# Nanobody Side Chains at a NIPSNAP Interface

The target was a NIPSNAP protein from *Epibacterium ulvae*.

Target sequence: MILEIRTYRLQPSLRDEFLNFFTEVNAPALRAGGMRVSEPMTDLDEPDIVHWIRGFSSLADRDRIKDAFYDTDIWHNEIEPIVMPMIVEMTVKLVEGEMPQLFLASS

Starting nanobody, numbered sequentially: QVQLQESGGGLVQAGGSLRLSCAASGSISSIRYIGWYRQAPGKQRELVAVIARRGTKLADSVKGRFTISRDNAKNTVYLQMDSLRPEDTAVYYCNAAIYGENLVHYWGQGTQVTVSS

Modelled complex:
Amino acid sequence: MILEIRTYRLQPSLRDEFLNFFTEVNAPALRAGGMRVSEPMTDLDEPDIVHWIRGFSSLADRDRIKDAFYDTDIWHNEIEPIVMPMIVEMTVKLVEGEMPQLFLASS
Amino acid sequence: QVQLQESGGGLVQAGGSLRLSCAASGSISSIRYIGWYRQAPGKQRELVAVIARRGTKLADSVKGRFTISRDNAKNTVYLQMDSLRPEDTAVYYCNAAIYGENLVHYWGQGTQVTVSS
Repeated sequence: MILEIRTYRLQPSLRDEFLNFFTEVNAPALRAGGMRVSEPMTDLDEPDIVHWIRGFSSLADRDRIKDAFYDTDIWHNEIEPIVMPMIVEMTVKLVEGEMPQLFLASS
Repeated sequence: QVQLQESGGGLVQAGGSLRLSCAASGSISSIRYIGWYRQAPGKQRELVAVIARRGTKLADSVKGRFTISRDNAKNTVYLQMDSLRPEDTAVYYCNAAIYGENLVHYWGQGTQVTVSS
């Protein structure tokens, strides 16, 4: 499968707010949109850095599923204006591999 | 590239009003949101308000007192600040974000707002 290893540097002091919004709102919406989404991980060295993983069956599915999700009303109205201003810097590594079952949310 | 120019800051008495403007120029069709941040001396920068394509958000500390809006014909975002308090004293920064695979922030140079008691 195709994995995105995502690393966010957040605005100062927003890590707990980001983790709560990600877990309660953002990640559930991404999963409902057909994405495999890990639980978020906190960086051991940098208090404002978080990591998470998103998985797709193929590069074509990645493009199709992402385009569909980011065109939704839930993204535009409820998620984008809240989560994106928290993020100062975003790094994405695109890799091929399998997502460990322990990173998947229960469902 | 995006350039942002803030204006409308100044000195105002508590209970007064100011309107901040953020004029955007350059590659503005790619902007996903424009936000206002503020930073008081010795404090961390904090988000005040965001206006995205179809949604807005205000910080809890300014809800009911501040309003964010835009004029697309002028490529300008406004922060209307009413019922100002001394605690609102800060440098206010406009921010624009562009993103797809990468996130890029553009910042204005800031405008000072000082609220006297």

All structures and binding effects described here were computed, and none was measured.

## CDR2 and CDR1 at the helical surface

The first step combined p.Ala52Phe and p.Arg53Lys in the binder's CDR2. Ala52 had rested against target Pro81, while Arg53 had no lasting contact. The pair was predicted to favor complex formation and became the current lead. Phe52 spread across target Glu80, Pro81 and Pro85, whereas Lys53 stayed unengaged. Covering the nonpolar proline rings was the likelier source of the gain, although neither mutation was tested alone.

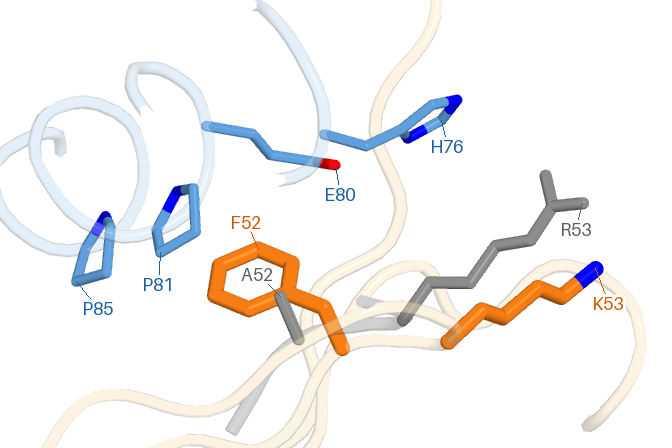
Mutations p.Ala52Phe and p.Arg53Lys near target Glu80, Pro81 and Pro85, with old side chains gray, new ones orange and target residues blue. In every panel, a dashed line is a polar contact in that particular model; the text follows the consensus of the predictions, so the two can differ.

Next came p.Arg32Lys in CDR1 and p.Asn102Ser in CDR3. Arg32 had formed a salt bridge with target Glu80, and Asn102 had grazed target Met90. For predicted binding, the pair was beneficial, and it was carried forward. Lys32 only brushed Glu80, Ser102 remained marginal, and binder Leu103 lost contact with target Val88. These contacts did not explain the gain.

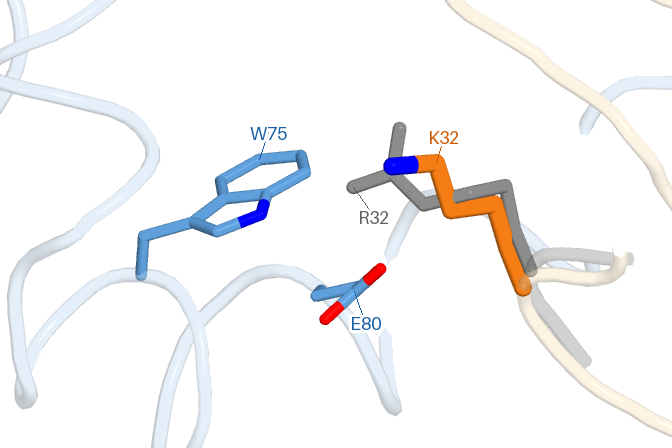
Mutation p.Arg32Lys beside target Trp75 and Glu80.

The same lightly engaged binder positions then received p.Lys32Tyr and p.Ser102Glu. Benchmarked against the current lead, this variant ranked far lower for predicted binding. Tyr32 hydrogen-bonded to target Glu80 and lay against Met84, and Glu102 reached target Thr91. Despite further new contacts elsewhere, binder Tyr99 lost its hold on both Glu80 and Met84. The new tyrosine may have displaced a better-placed one.

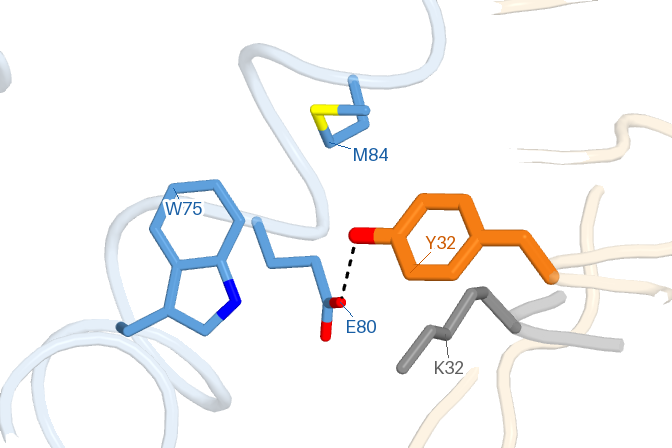
Mutation p.Lys32Tyr with target Trp75, Glu80 and Met84.

## CDR3 between helix and strand

Mutations p.Gly100Lys and p.Ser102Ile replaced two small binder residues that had only skimmed target Met90. With the current lead as the baseline, they lowered predicted affinity. Lys100 just reached target Lys66, and Ile102 gained no firmer purchase on Met90. Losing glycine's flexibility or bringing two positive charges together could have been the cost.

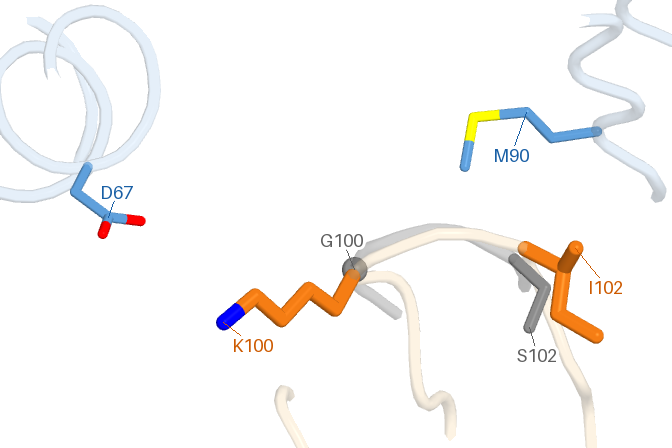
Mutations p.Gly100Lys and p.Ser102Ile near target Asp67 and Met90.

The following step paired p.Tyr99Met with p.His105Trp. Binder Tyr99 had hydrogen-bonded to target Glu80 and packed against it and Met84. His105 had bonded to the backbone of target Ile87 and leaned on Val88. For this variant, predicted binding was far lower, and no reliable bound arrangement emerged. Methionine lacked tyrosine's ring and hydroxyl, and tryptophan may have been too bulky, but their effects could not be separated.

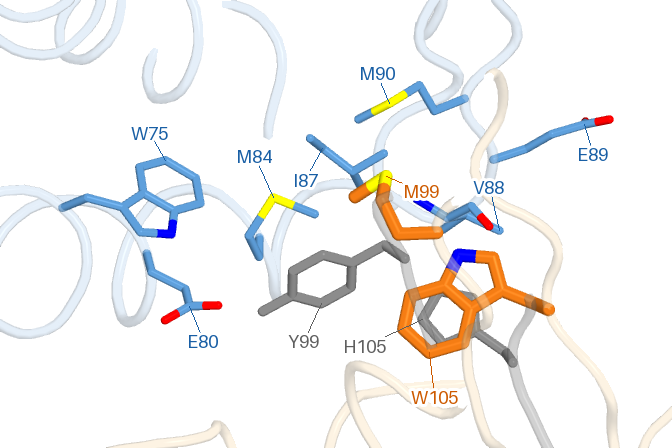
Mutations p.Tyr99Met and p.His105Trp with target Glu80, Met84, Ile87 and Val88.

## The proline patch and its neighbors

Mutations p.Phe52Val and p.His105Arg removed the binder's ring over target Glu80, Pro81 and Pro85, along with the histidine beside Ile87 and Val88. Together they were predicted to disfavor complex formation. Val52 fell short of Pro85, and Arg105 bonded to the backbones of Met84 and Ile87 but no longer packed against Val88. Both sites thus gave up nonpolar contact, which the additional hydrogen bonding apparently did not repay.

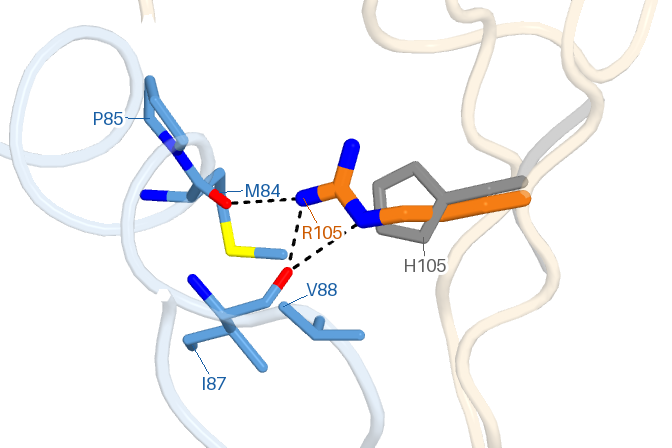
Mutation p.His105Arg near target Met84, Ile87 and Val88.

Within CDR2, p.Phe52Asp was combined with p.Arg54His. Phe52 had covered the target's prolines, while Arg54 had made a salt bridge with target Asp73 and lain against His76. For predicted binding, the combination was very harmful, leaving the model without a dependable complex. Aspartate plausibly contributed by placing negative charge against a nonpolar patch and next to target Glu80.

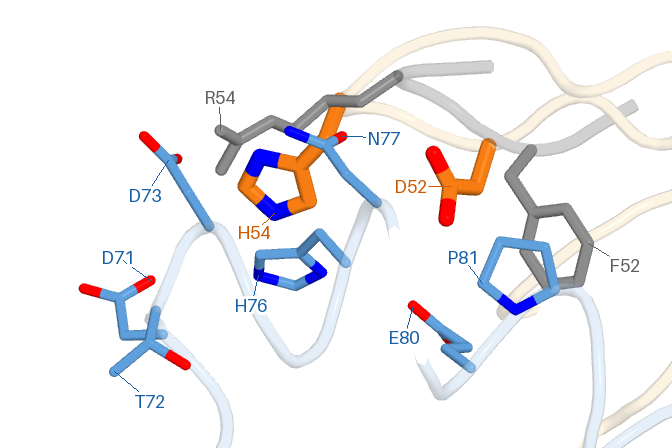
Mutations p.Phe52Asp and p.Arg54His with target Asp73, His76, Glu80 and Pro81.

## CDR3 packing and charge

The next step introduced p.Tyr99Val and p.Leu103Trp. Binder Tyr99 had engaged target Glu80 and Met84, and Leu103 had nestled against Ile87 and the strand residues Glu89 and Met90. The variant ranked far below the current lead for predicted binding, and its placement was uncertain. Valine was probably too short to replace tyrosine, and tryptophan may have crowded the strand.

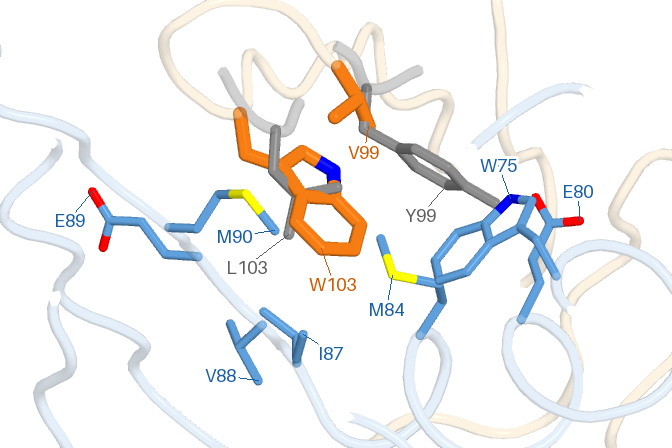
Mutations p.Tyr99Val and p.Leu103Trp with target Glu80, Met84, Ile87 and Met90.

Mutation p.Tyr99Arg, again replacing the ring beside target Glu80 and Met84, was paired with p.Ser102Met at the fringe of Met90. Relative to the current lead, they sharply lowered predicted affinity, and no trustworthy docking resulted. Arginine could in principle have paired with Glu80, so opposite charge alone seemed a poor substitute for tyrosine's fit, though Met102 may have contributed.

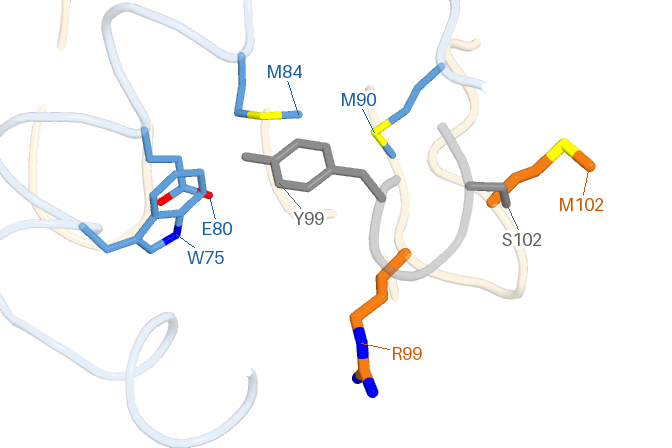
Mutations p.Tyr99Arg and p.Ser102Met laid onto the earlier design's pose, near target Glu80, Met84 and Met90.

Then came p.Glu101Asp and p.Leu103Pro. Binder Glu101 had formed salt bridges with target Arg62 and Lys66, despite lying near the like-charged Glu4, and Leu103 had covered Ile87, Glu89 and Met90. Predicted binding was much lower, with no convincing complex. The shorter aspartate may have missed its partners, while proline could have both reduced packing and distorted the loop.

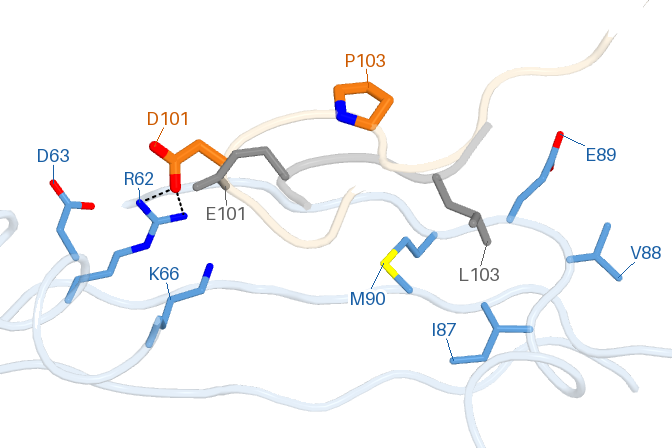
Mutations p.Glu101Asp and p.Leu103Pro with target Arg62, Lys66, Ile87 and Met90.

A single mutation, p.Tyr99Trp, exchanged the binder's ring at target Glu80 and Met84 for a larger one. It was predicted to strongly disfavor complex formation. Trp99 still packed against both residues, but the hydrogen bond to Glu80 disappeared, as did the salt bridge from binder Glu101 to target Lys66. This isolated change suggested that tyrosine's hydroxyl and size mattered beyond simply being aromatic.

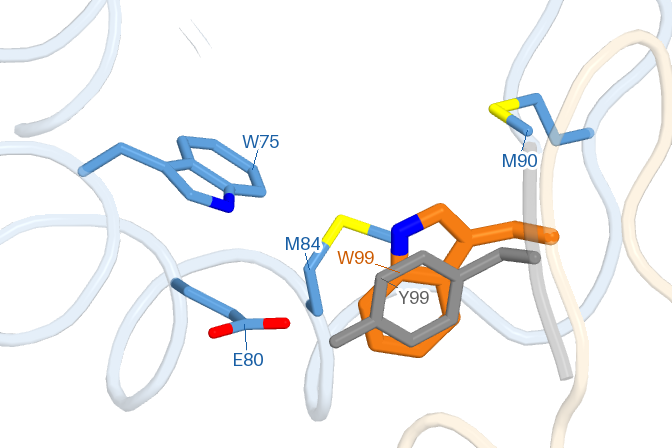
Mutation p.Tyr99Trp with target Trp75, Glu80, Met84 and Met90.

## CDR2 along the helical surface

Mutations p.Phe52Leu and p.Arg54Glu altered the binder's cover over target Glu80, Pro81 and Pro85 and its partner for Asp73 and His76. For predicted binding, they were harmful. Leu52 lost Pro85, although binder Lys57 now touched it, and Glu54 kept His76 but lost the salt bridge. Thinner packing, repulsion from Asp73, or both could have been responsible.

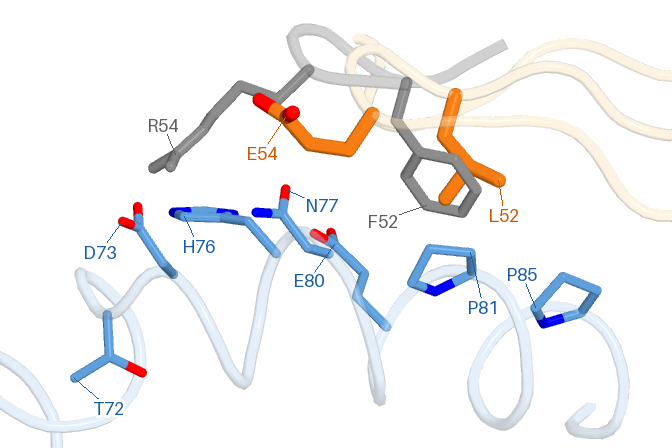
Mutations p.Phe52Leu and p.Arg54Glu with target Asp73, His76, Pro81 and Pro85.

On its own, p.Arg54Asn removed the binder's link to target Asp73 and His76. The variant ranked about equally with the current lead for predicted binding and was not adopted. Asn54 hydrogen-bonded to target Asn77 instead. The salt bridge therefore appeared replaceable, which hinted that its loss alone had not caused the earlier setbacks involving this position.

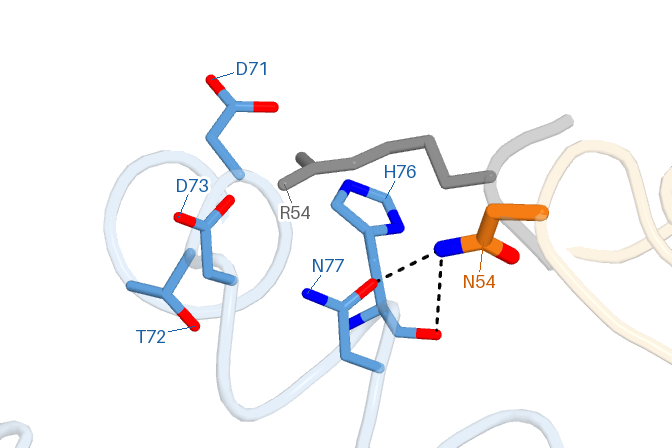
Mutation p.Arg54Asn near target Asp73, His76 and Asn77.

## Contacts from Pro81 to Met90

The next pair was p.Tyr33Phe in CDR1, where tyrosine had lain on target Met84 and Pro85, and p.Phe52Trp over Glu80, Pro81 and Pro85. Against the current lead, it greatly lowered predicted affinity. Phe33 kept the same partners, whereas Trp52 bonded to the backbone of target His76 and packed only against Pro81. The larger ring seemed to fit the patch poorly, but a role for Tyr33's lost hydroxyl could not be excluded.

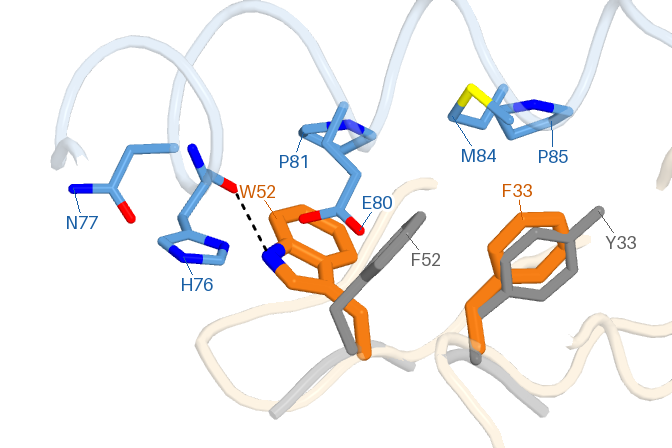
Mutations p.Tyr33Phe and p.Phe52Trp with target His76, Pro81, Met84 and Pro85.

Mutation p.Phe52Tyr added a hydroxyl to the binder's ring on the prolines, while p.Leu103Phe enlarged the side chain against target Ile87, Glu89 and Met90. Predicted binding was far lower, and the binder could not be placed with confidence. The hydroxyl may have lacked a partner, or the rigid ring at 103 may have fitted the strand badly.

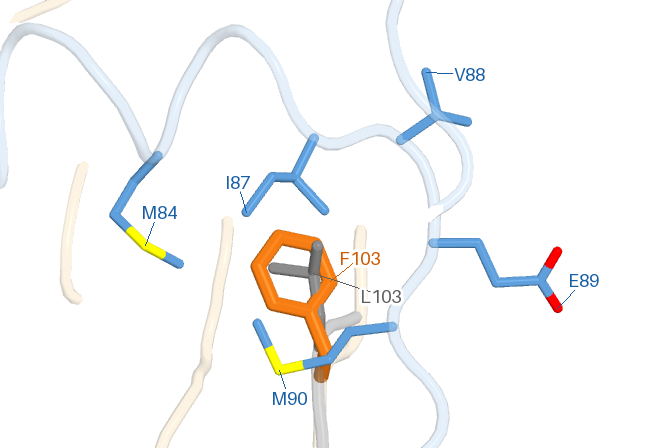
Mutation p.Leu103Phe near target Ile87, Glu89 and Met90.

Mutation p.His105Ile replaced the CDR3 histidine that had bonded to the backbone of target Ile87 and touched Val88. It was predicted to favor complex formation and became the current lead. Ile105 gave up the hydrogen bond but stayed against Val88. Three framework hydrogen bonds seen in the starting design also returned: binder Tyr37 to the backbone of target Pro85, Gln44 to Ser13, and Arg45 to Gln11. A branched nonpolar side chain probably suited Val88 and let the framework settle against the target.

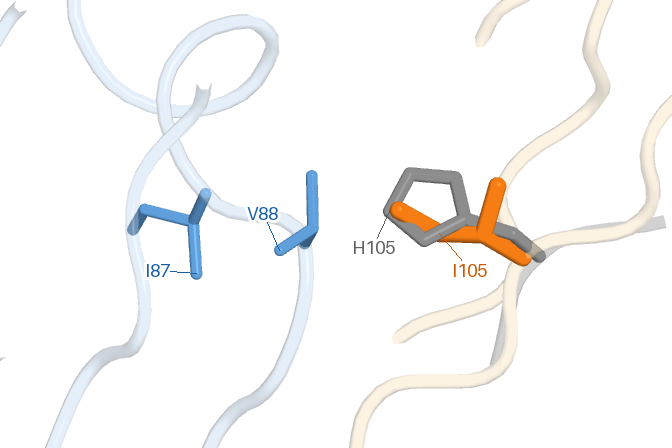
Mutation p.His105Ile beside target Ile87 and Val88.

## What the target favored

The best design carried p.Arg32Lys, p.Ala52Phe, p.Arg53Lys, p.Asn102Ser and p.His105Ile. Its predicted binding far exceeded that of the start, and its interface was modelled with confidence.

Final sequence: QVQLQESGGGLVQAGGSLRLSCAASGSISSIKYIGWYRQAPGKQRELVAVIFKRGTKLADSVKGRFTISRDNAKNTVYLQMDSLRPEDTAVYYCNAAIYGESLVIYWGQGTQVTVSS

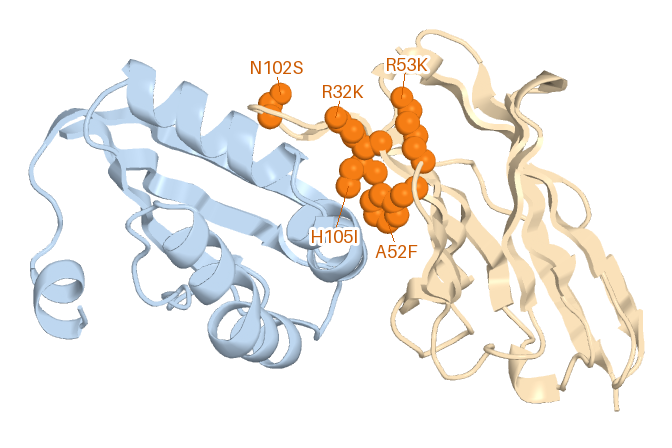
The whole final complex, with the target pale blue, the binder pale orange and side chains differing from the start as orange spheres.

The predictions favored closely fitted side chains across the target's surface from Glu80 to Met90. On the binder, that meant tyrosine at 99 for Glu80 and Met84, phenylalanine at 52 over Pro81 and Pro85, and isoleucine at 105 against Val88. Tyr33 on Met84 and Pro85, Leu103 along the strand, and Glu101 facing Arg62 and Lys66 also appeared worth keeping, although they were changed only in pairs. Framework hydrogen bonds supported these contacts, and position 54 accepted either arginine or asparagine.

The predictions argued most directly against replacing Tyr99. With less certainty, they discouraged a competing ring at 32, larger side chains at 100 and 102, aromatic residues or proline at 103, and anything at 52 that was charged or left Pro85 uncovered.